Fitting a minibinder to a bacterial L7Ae-family protein

A protein surface that mixes oily side chains with charged ones poses two problems at once. A binder has to cover the nonpolar parts, and it has to do so without stranding nearby charges away from water or a partner. The site considered here is such a surface, on a bacterial ribosomal protein L7Ae/L30e/S12e/Gadd45 domain-containing protein. Nothing was measured experimentally; all structures and binding effects are computational predictions.

Target sequence: MEEFLIEDIDVGIKPLLGFALKSRNLVLGFNKLFFQREKDVGIIMVSTSLQLGSLKKIKKKFTNTDSVLYLYNGELGSLVNRPEIMVLGVKKSNFISGIKKYIKINGEV

Starting binder, 79 residues: SSNLSPPARARLAELDRQRQEVVVEGAVVYDIYHDRLEALFAAGDEEGIERAVRGMERDVAALERQLDKIDAKEAEVRQ

In silico complex, binder last:
Amino acid sequence: MEEFLIEDIDVGIKPLLGFALKSRNLVLGFNKLFFQREKDVGIIMVSTSLQLGSLKKIKKKFTNTDSVLYLYNGELGSLVNRPEIMVLGVKKSNFISGIKKYIKINGEV
Amino acid sequence: SSNLSPPARARLAELDRQRQEVVVEGAVVYDIYHDRLEALFAAGDEEGIERAVRGMERDVAALERQLDKIDAKEAEVRQ
Repeated sequence: MEEFLIEDIDVGIKPLLGFALKSRNLVLGFNKLFFQREKDVGIIMVSTSLQLGSLKKIKKKFTNTDSVLYLYNGELGSLVNRPEIMVLGVKKSNFISGIKKYIKINGEV
Repeated sequence: SSNLSPPARARLAELDRQRQEVVVEGAVVYDIYHDRLEALFAAGDEEGIERAVRGMERDVAALERQLDKIDAKEAEVRQ
């Protein structure tokens, strides 16, 4: 599983994640993500404020997958208007490439 | 639920397929608007940015109405 620190997020990520949620392609929260089949998840986003034990469990579950892990040093829940959310997943779908375009990681122009 | 008849399960599977078609359209819409917004930000075109955001919101709302119709049909099947 590839892991990246988010440097910046472009405008439009909120309506994109909202559409993903409404189309049943977004998973909110640690418990719901942890019970997904590993192969069904394409993106995992985690707040850097998440307890280390929870982060270690996520990494262990998805370690042998083609999922991408994004670490976000901001208010992850604000992206989906649910302030307590510290973990979300995006199911494998046509959204994966689109969501990645709105996320800038270290070393990208 | 697990109690659904085979015809009802087939209808739910078709509704899921229709939902994925809307997802494909949405991904294309977002891809187009991302490219436009990047160019408009680079140009400092504030009016263009506002128009693009409103256009994106309008196009997404139309797709969300399609999802609402699919969800209503699913609710009817599950009655």

The target offers P15, L16, F19, F95 and Y102 on helices, along with the charged K22 and K101, while loops contribute D10, R24 and N94. The binder meets them with two helices. Helix 1 runs past the target's F95, P15 and Y102, and helix 2 lies over its F19 and reaches K22 and R24. Each candidate is made from the best design so far, called the reference, and compared with it. Substitutions always refer to the binder.

The first candidate carries F41R, which is modeled to enhance binding greatly. On helix 1, F41 rests against the target's V11, whereas arginine forms a salt bridge with the neighboring D10. The binder's Y30 also shifts from the target's P15 toward N94 and G98. A positive side chain plausibly suits this acidic spot better than a phenyl ring does. F41R enters the reference.

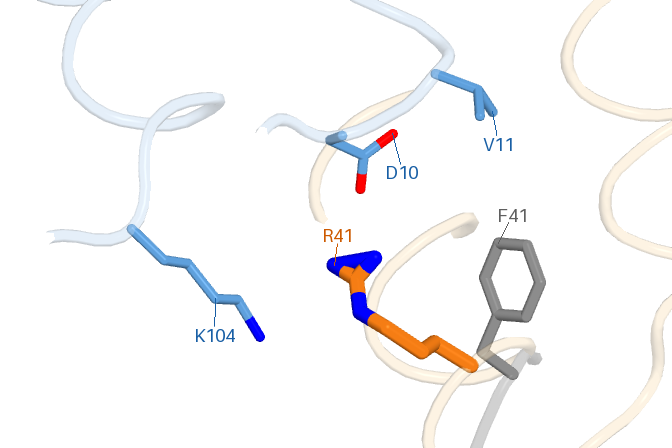
F41R beside target D10, V11 and K104, with the old side chain gray, the new one orange and target residues blue. Here and below, any dashes link polar atoms that lie close in one sampled model; some don't hold up in repeat predictions, and the text doesn't count them.

For V23T with E38Q, both on helix 1, the model expects binding to fall sharply. Threonine keeps valine's contact with the target's F95, but brings a hydroxyl to a nonpolar partner. Glutamine removes a negative charge near the target's D10 and makes no lasting contact. That relief might seem helpful, but the two effects cannot be separated, and neither substitution is kept.

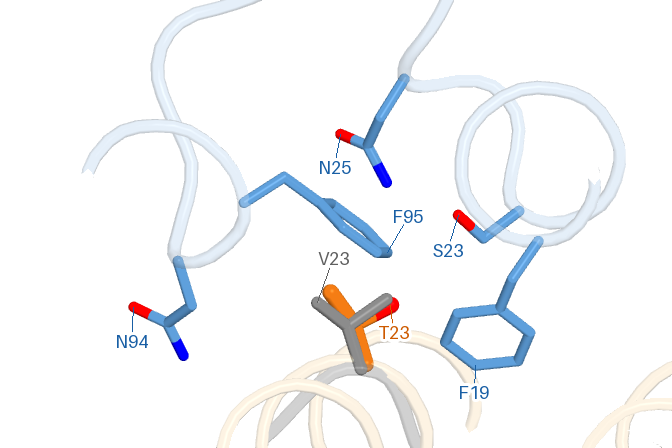
V23T among target F19, S23, N25, N94 and F95.

The D71E variant is set against the reference, and its predicted binding is far inferior. Both aspartate and glutamate at this helix 2 position form a salt bridge with the target's R24. The extra methylene may make that pairing less comfortable, though the contacts do not explain so large a loss.

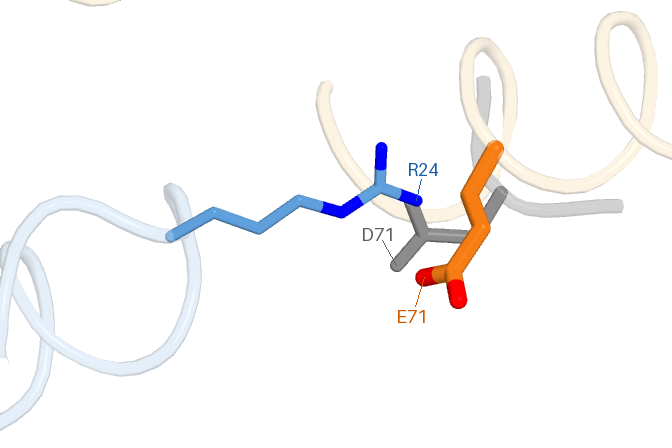
D71E next to target R24.

With H34R, the binder is a much weaker predicted hit than the reference. H34, on helix 1, lies against the target's K101 and Y102 and hydrogen bonds to the backbone of K101. The variant has no reliable placement on the target, so its contacts are unknown. A long positive side chain beside a lysine is a reasonable suspect.

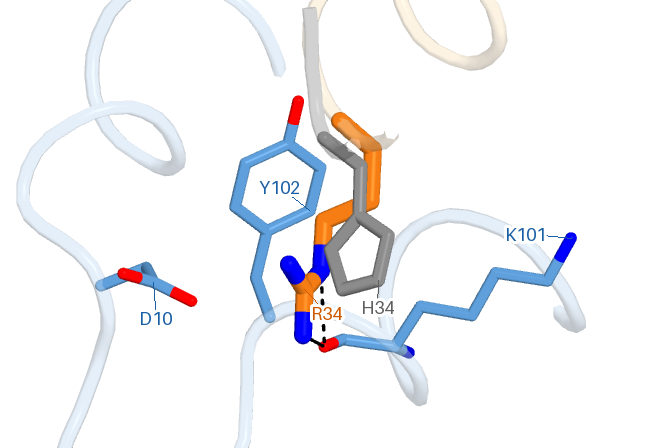
H34R with target D10, K101 and Y102.

Should the binder carry I49N, its affinity is predicted to drop steeply. I49, on helix 2, only grazes the target's V11, and the asparagine variant cannot be docked with confidence. So marginal a contact hardly accounts for this. Asparagine is polar and a poor helix former, so the damage may lie within the binder itself.

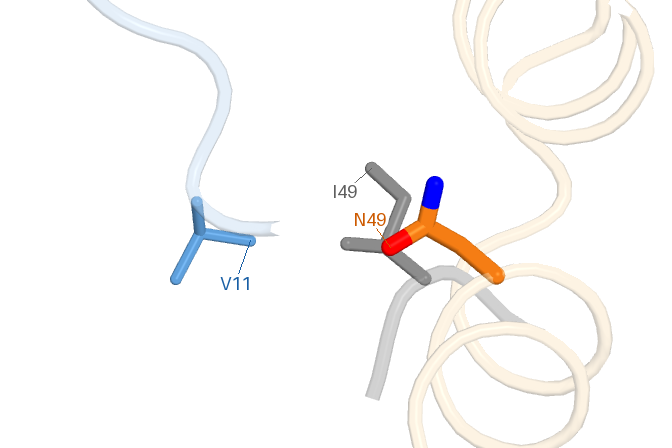
I49N near target V11.

Here the binder carries H34V, and it underperforms the reference in predicted binding. Valine still touches the target's K101 and Y102, but cannot supply histidine's side-chain hydrogen bond. The salt bridge to K101 also passes from the binder's D31 to its D35. Nonpolar contact alone seems an incomplete replacement for histidine, which stays.

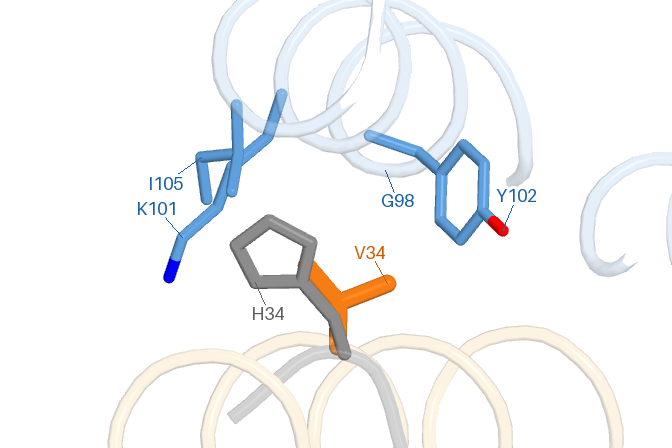
H34V among target G98, K101, Y102 and I105.

The next substitution modeled is M56R, and it appears to enhance binding. Methionine on helix 2 sits against the target's G12 and P15, while arginine only brushes P15. Elsewhere, the binder's A27 settles onto the target's N94 and F95, and its Y30 regains a hydrogen bond to the P15 backbone, as some other contacts lapse. Any benefit may come from this reseating of helix 1, since arginine finds no charged partner. The reference now holds F41R and M56R.

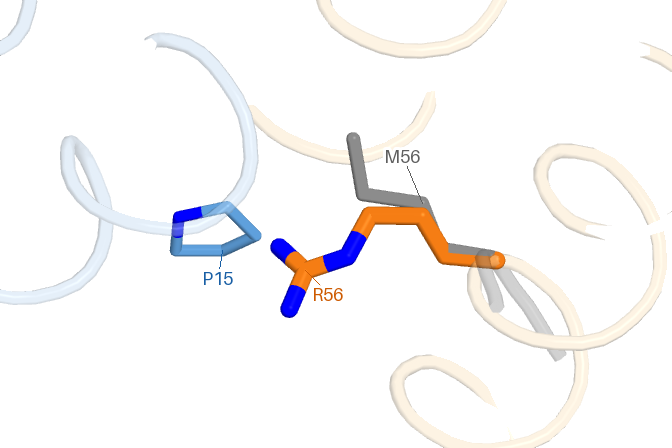
M56R by target P15, with the old binder overlaid on the new pose.

For D31W with L67Y, the model expects a large fall in binding. D31 on helix 1 pairs with the target's K101, and L67 on helix 2 nestles against its F19, K22 and S23. The candidate gives up that charge pairing and adds bulky rings at both positions, and no dependable binding mode emerges. Either substitution could be responsible.

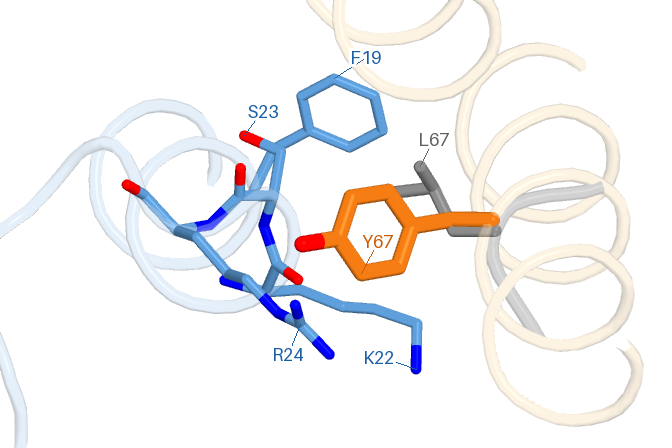
L67Y by target F19, K22, S23 and R24, with the variant overlaid on the earlier design's pose.

Set against the reference, the V24H and V60M variant is computed to be far inferior. On helix 1, histidine turns a faint contact with the target's N94 into a hydrogen bond. On helix 2, methionine touches the target's F19, as valine does. However, the binder's Y30 loses F19 and its A27 loses F95. The longer side chains may be nudging helix 1 off its nonpolar footing, but the blame cannot be divided.

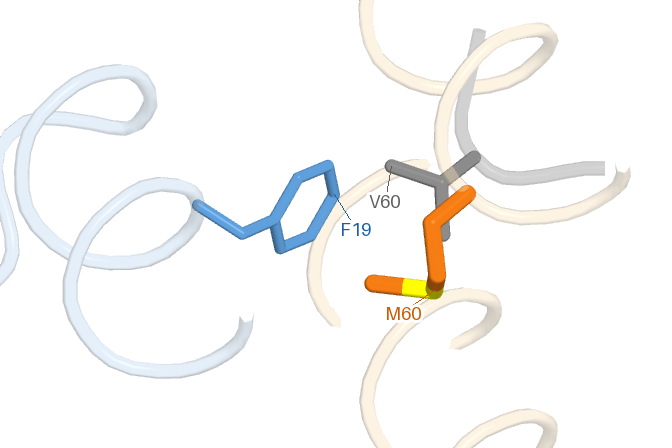
V60M against target F19.

L67K gives a much weaker predicted hit than the reference. Leucine covers the target's F19, K22 and S23, and with lysine the complex has no trustworthy arrangement. The substitution trades a branched nonpolar group for a positive charge near the target's K22, so poorer packing and repulsion are both plausible.

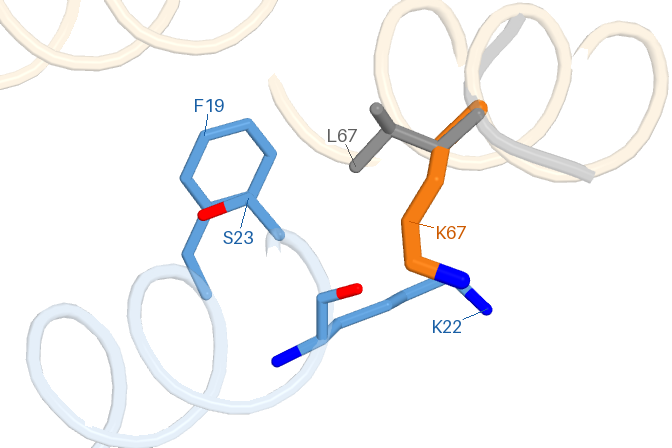
L67K by target F19, K22 and S23, with the variant superimposed on the earlier design's pose.

If the binder takes E64Y, its predicted affinity falls a long way. Glutamate on helix 2 lies along the target's F19 and K22. Tyrosine keeps those contacts and adds a hydrogen bond to the F19 backbone, while the binder's D71 gains a salt bridge to K22. The contacts therefore fail to explain the loss, though removing a negative charge from this basic region may matter.

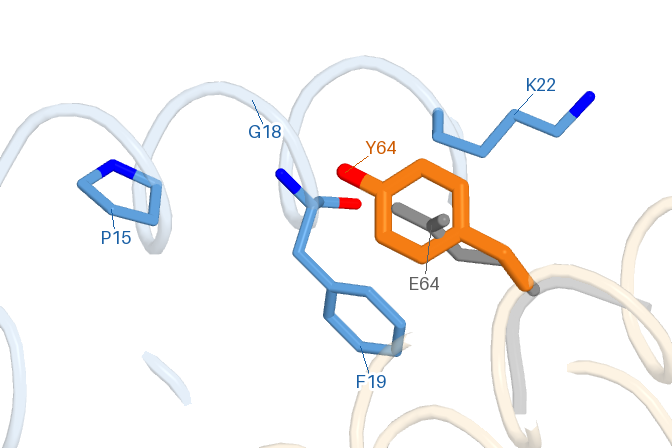
E64Y with target P15, G18, F19 and K22.

This candidate carries H34R, now alongside M56R, and greatly underperforms the reference in modeled binding. This time its contacts can be read. Arginine touches the target's K101 and Y102 as histidine does, but puts its charge close to K101, and the binder's D31 loses its salt bridge to that lysine. This supports the earlier suspicion of repulsion.

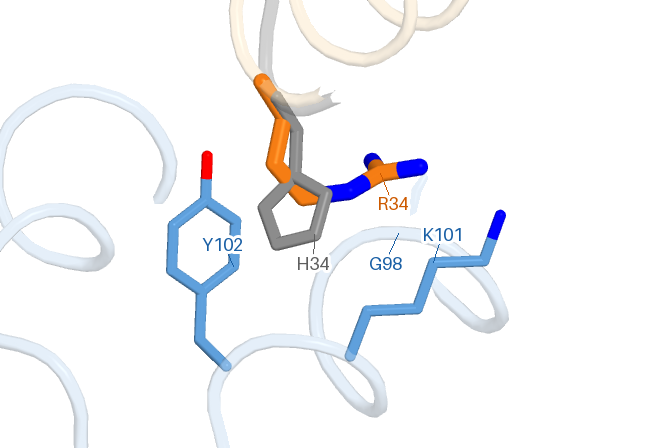
H34R beside target G98, K101 and Y102.

L63N and D68Y are modeled together, and they appear to impair binding severely. Both lie on helix 2, where L63 helps cover the target's F19 and D68 pairs with its K22. The candidate replaces a nonpolar side chain and an acid at once, and its position on the target becomes uncertain. Either loss could matter, and neither is tested alone.

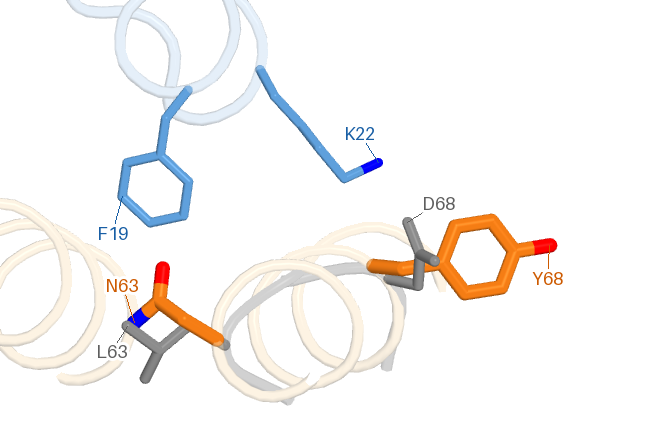
L63N and D68Y by target F19 and K22, with the variant overlaid on the earlier design's pose.

For R41K, the model expects binding to hold about level. Arginine's salt bridge with the target's D10 gives way to a glancing lysine contact, and the binder's E38 comes near D10. This tempers the reading of F41R: the salt bridge itself seems dispensable, and having a positive charge nearby, or simply losing phenylalanine, may be enough. The reference keeps arginine.

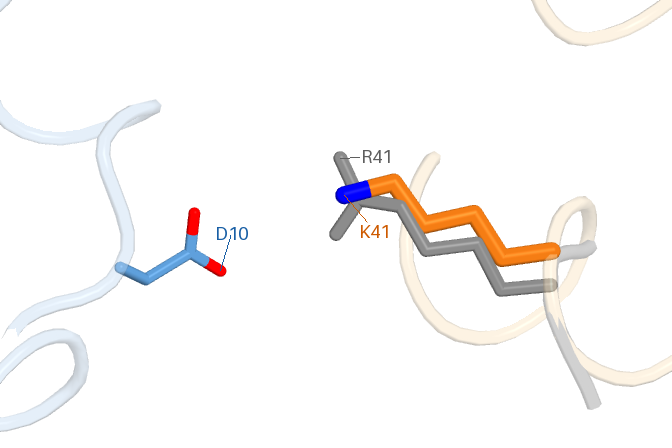
R41K next to target D10.

The variant with H34W and L67Y is compared with the reference, and its predicted binding proves far inferior. Tryptophan retains histidine's contacts with the target's K101 and Y102. Tyrosine touches the target's K22 and hydrogen bonds to its backbone, but abandons F19 and S23, and the binder's R19 leaves the target's R24. The larger rings may force a different seating, although their separate effects are unknown.

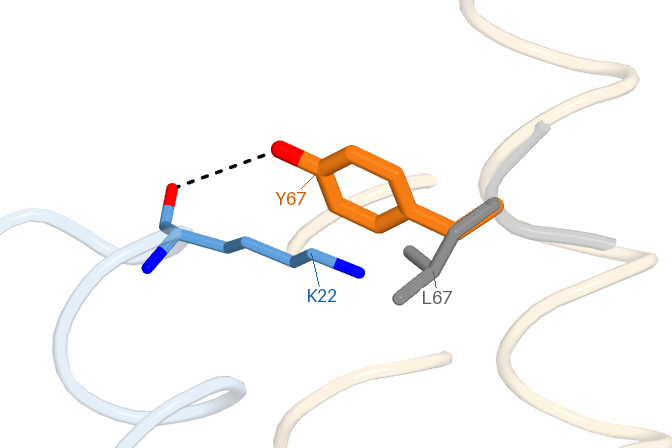
L67Y at target K22, with the old binder superimposed on the new pose.

The binder with R19I is predicted to be a much weaker hit. Its R19, on helix 1, lies against the target's R24 despite their shared charge. Isoleucine removes that repulsion and keeps the contact, yet the binder's V60 loses touch with the target's F19. The contacts offer little explanation, and show that a like-charge pair is not automatically a defect.

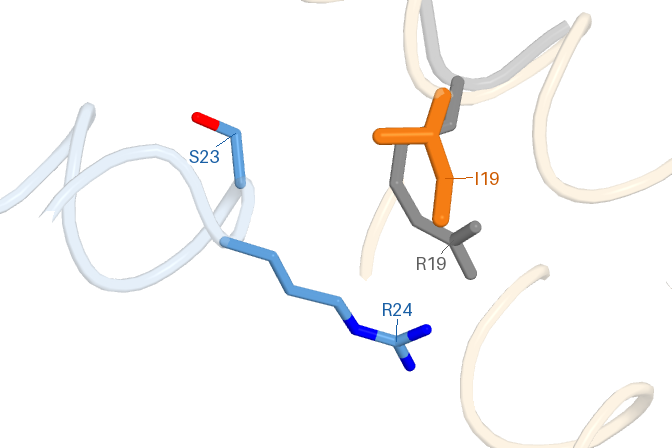
R19I beside target S23 and R24.

Should the binder carry V24N, its affinity is expected to fall. Valine only skims the target's N94, while asparagine hydrogen bonds to it, as histidine did earlier. Neither polar replacement belongs to an improved design. A bond at the edge of an interface competes with water, and may offer too little to repay the loss of valine.

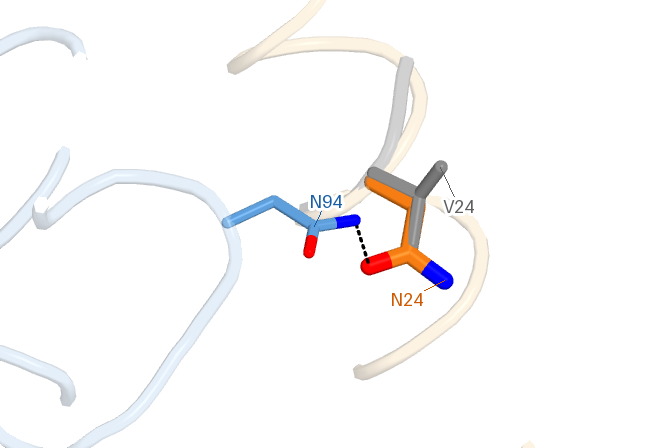
V24N next to target N94.

Here the binder carries Y30F and V53I, and it outperforms the reference in predicted binding by a wide margin. On helix 1, phenylalanine keeps tyrosine's contacts with the target's P15, L16 and F19 while giving up the hydrogen bond to the P15 backbone. Position 53, on helix 2, has no lasting target contact with either side chain, and the binder's V60 slips off F19. A hydroxyl may be costly to bury in this nonpolar patch, or isoleucine may improve the binder's own packing, so the credit belongs to the pair. Both are kept.

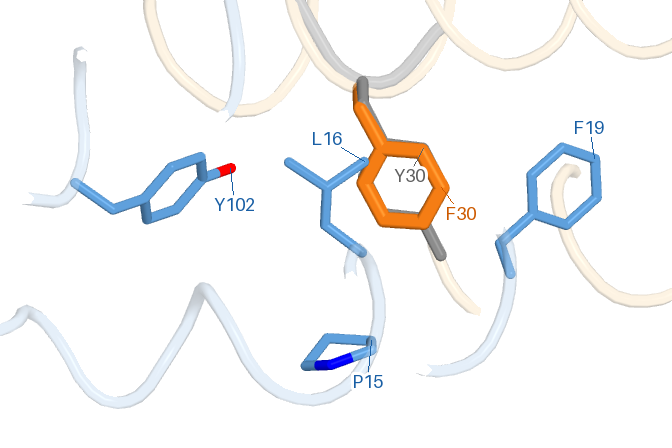
Y30F among target P15, L16, F19 and Y102.

The best design overall combines Y30F, F41R, V53I and M56R. Its predicted binding is far better than that of the starting binder, and its interface is modeled with confidence.

Final binder: SSNLSPPARARLAELDRQRQEVVVEGAVVFDIYHDRLEALRAAGDEEGIERAIRGRERDVAALERQLDKIDAKEAEVRQ

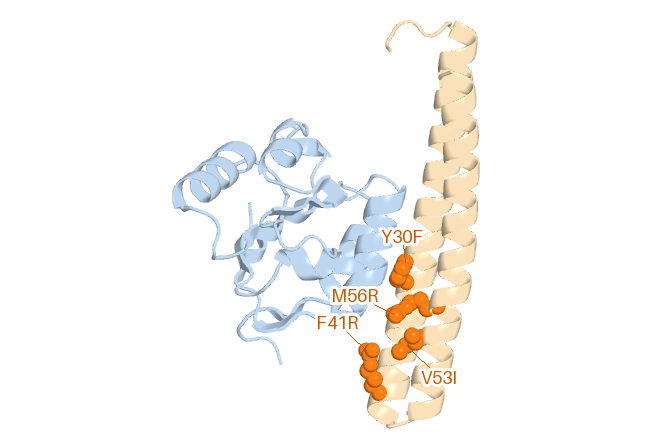
The whole final complex, with the target pale blue, the binder pale orange and side chains that differ from the start as orange spheres.

The predictions favor a nonpolar center with well-matched charges around it. The binder's F30 covers the target's P15, L16 and F19, its L63 and L67 also cover F19, and its small V23 and A27 meet F95. Around these, the binder's D31 pairs with the target's K101, E64 and D68 attend K22, and D71 and E74 pair with R24, with aspartate preferred at 71. Histidine is the best residue tried at binder position 34, against the target's K101 and Y102. Arginine and lysine serve about equally at 41, near the target's D10, and arginine is favored at 19 and 56 for less obvious reasons.

The predictions argue against positive side chains at binder positions 34 and 67, close to target lysines, and against asparagine at 24 or 49. They also discourage bulky rings at 31, 34, 64, 67 and 68, although only E64Y is tested alone. On this target, an added hydrogen bond is a poor guide to predicted affinity, and keeping the nonpolar patch covered and the lysines paired looks the safer course.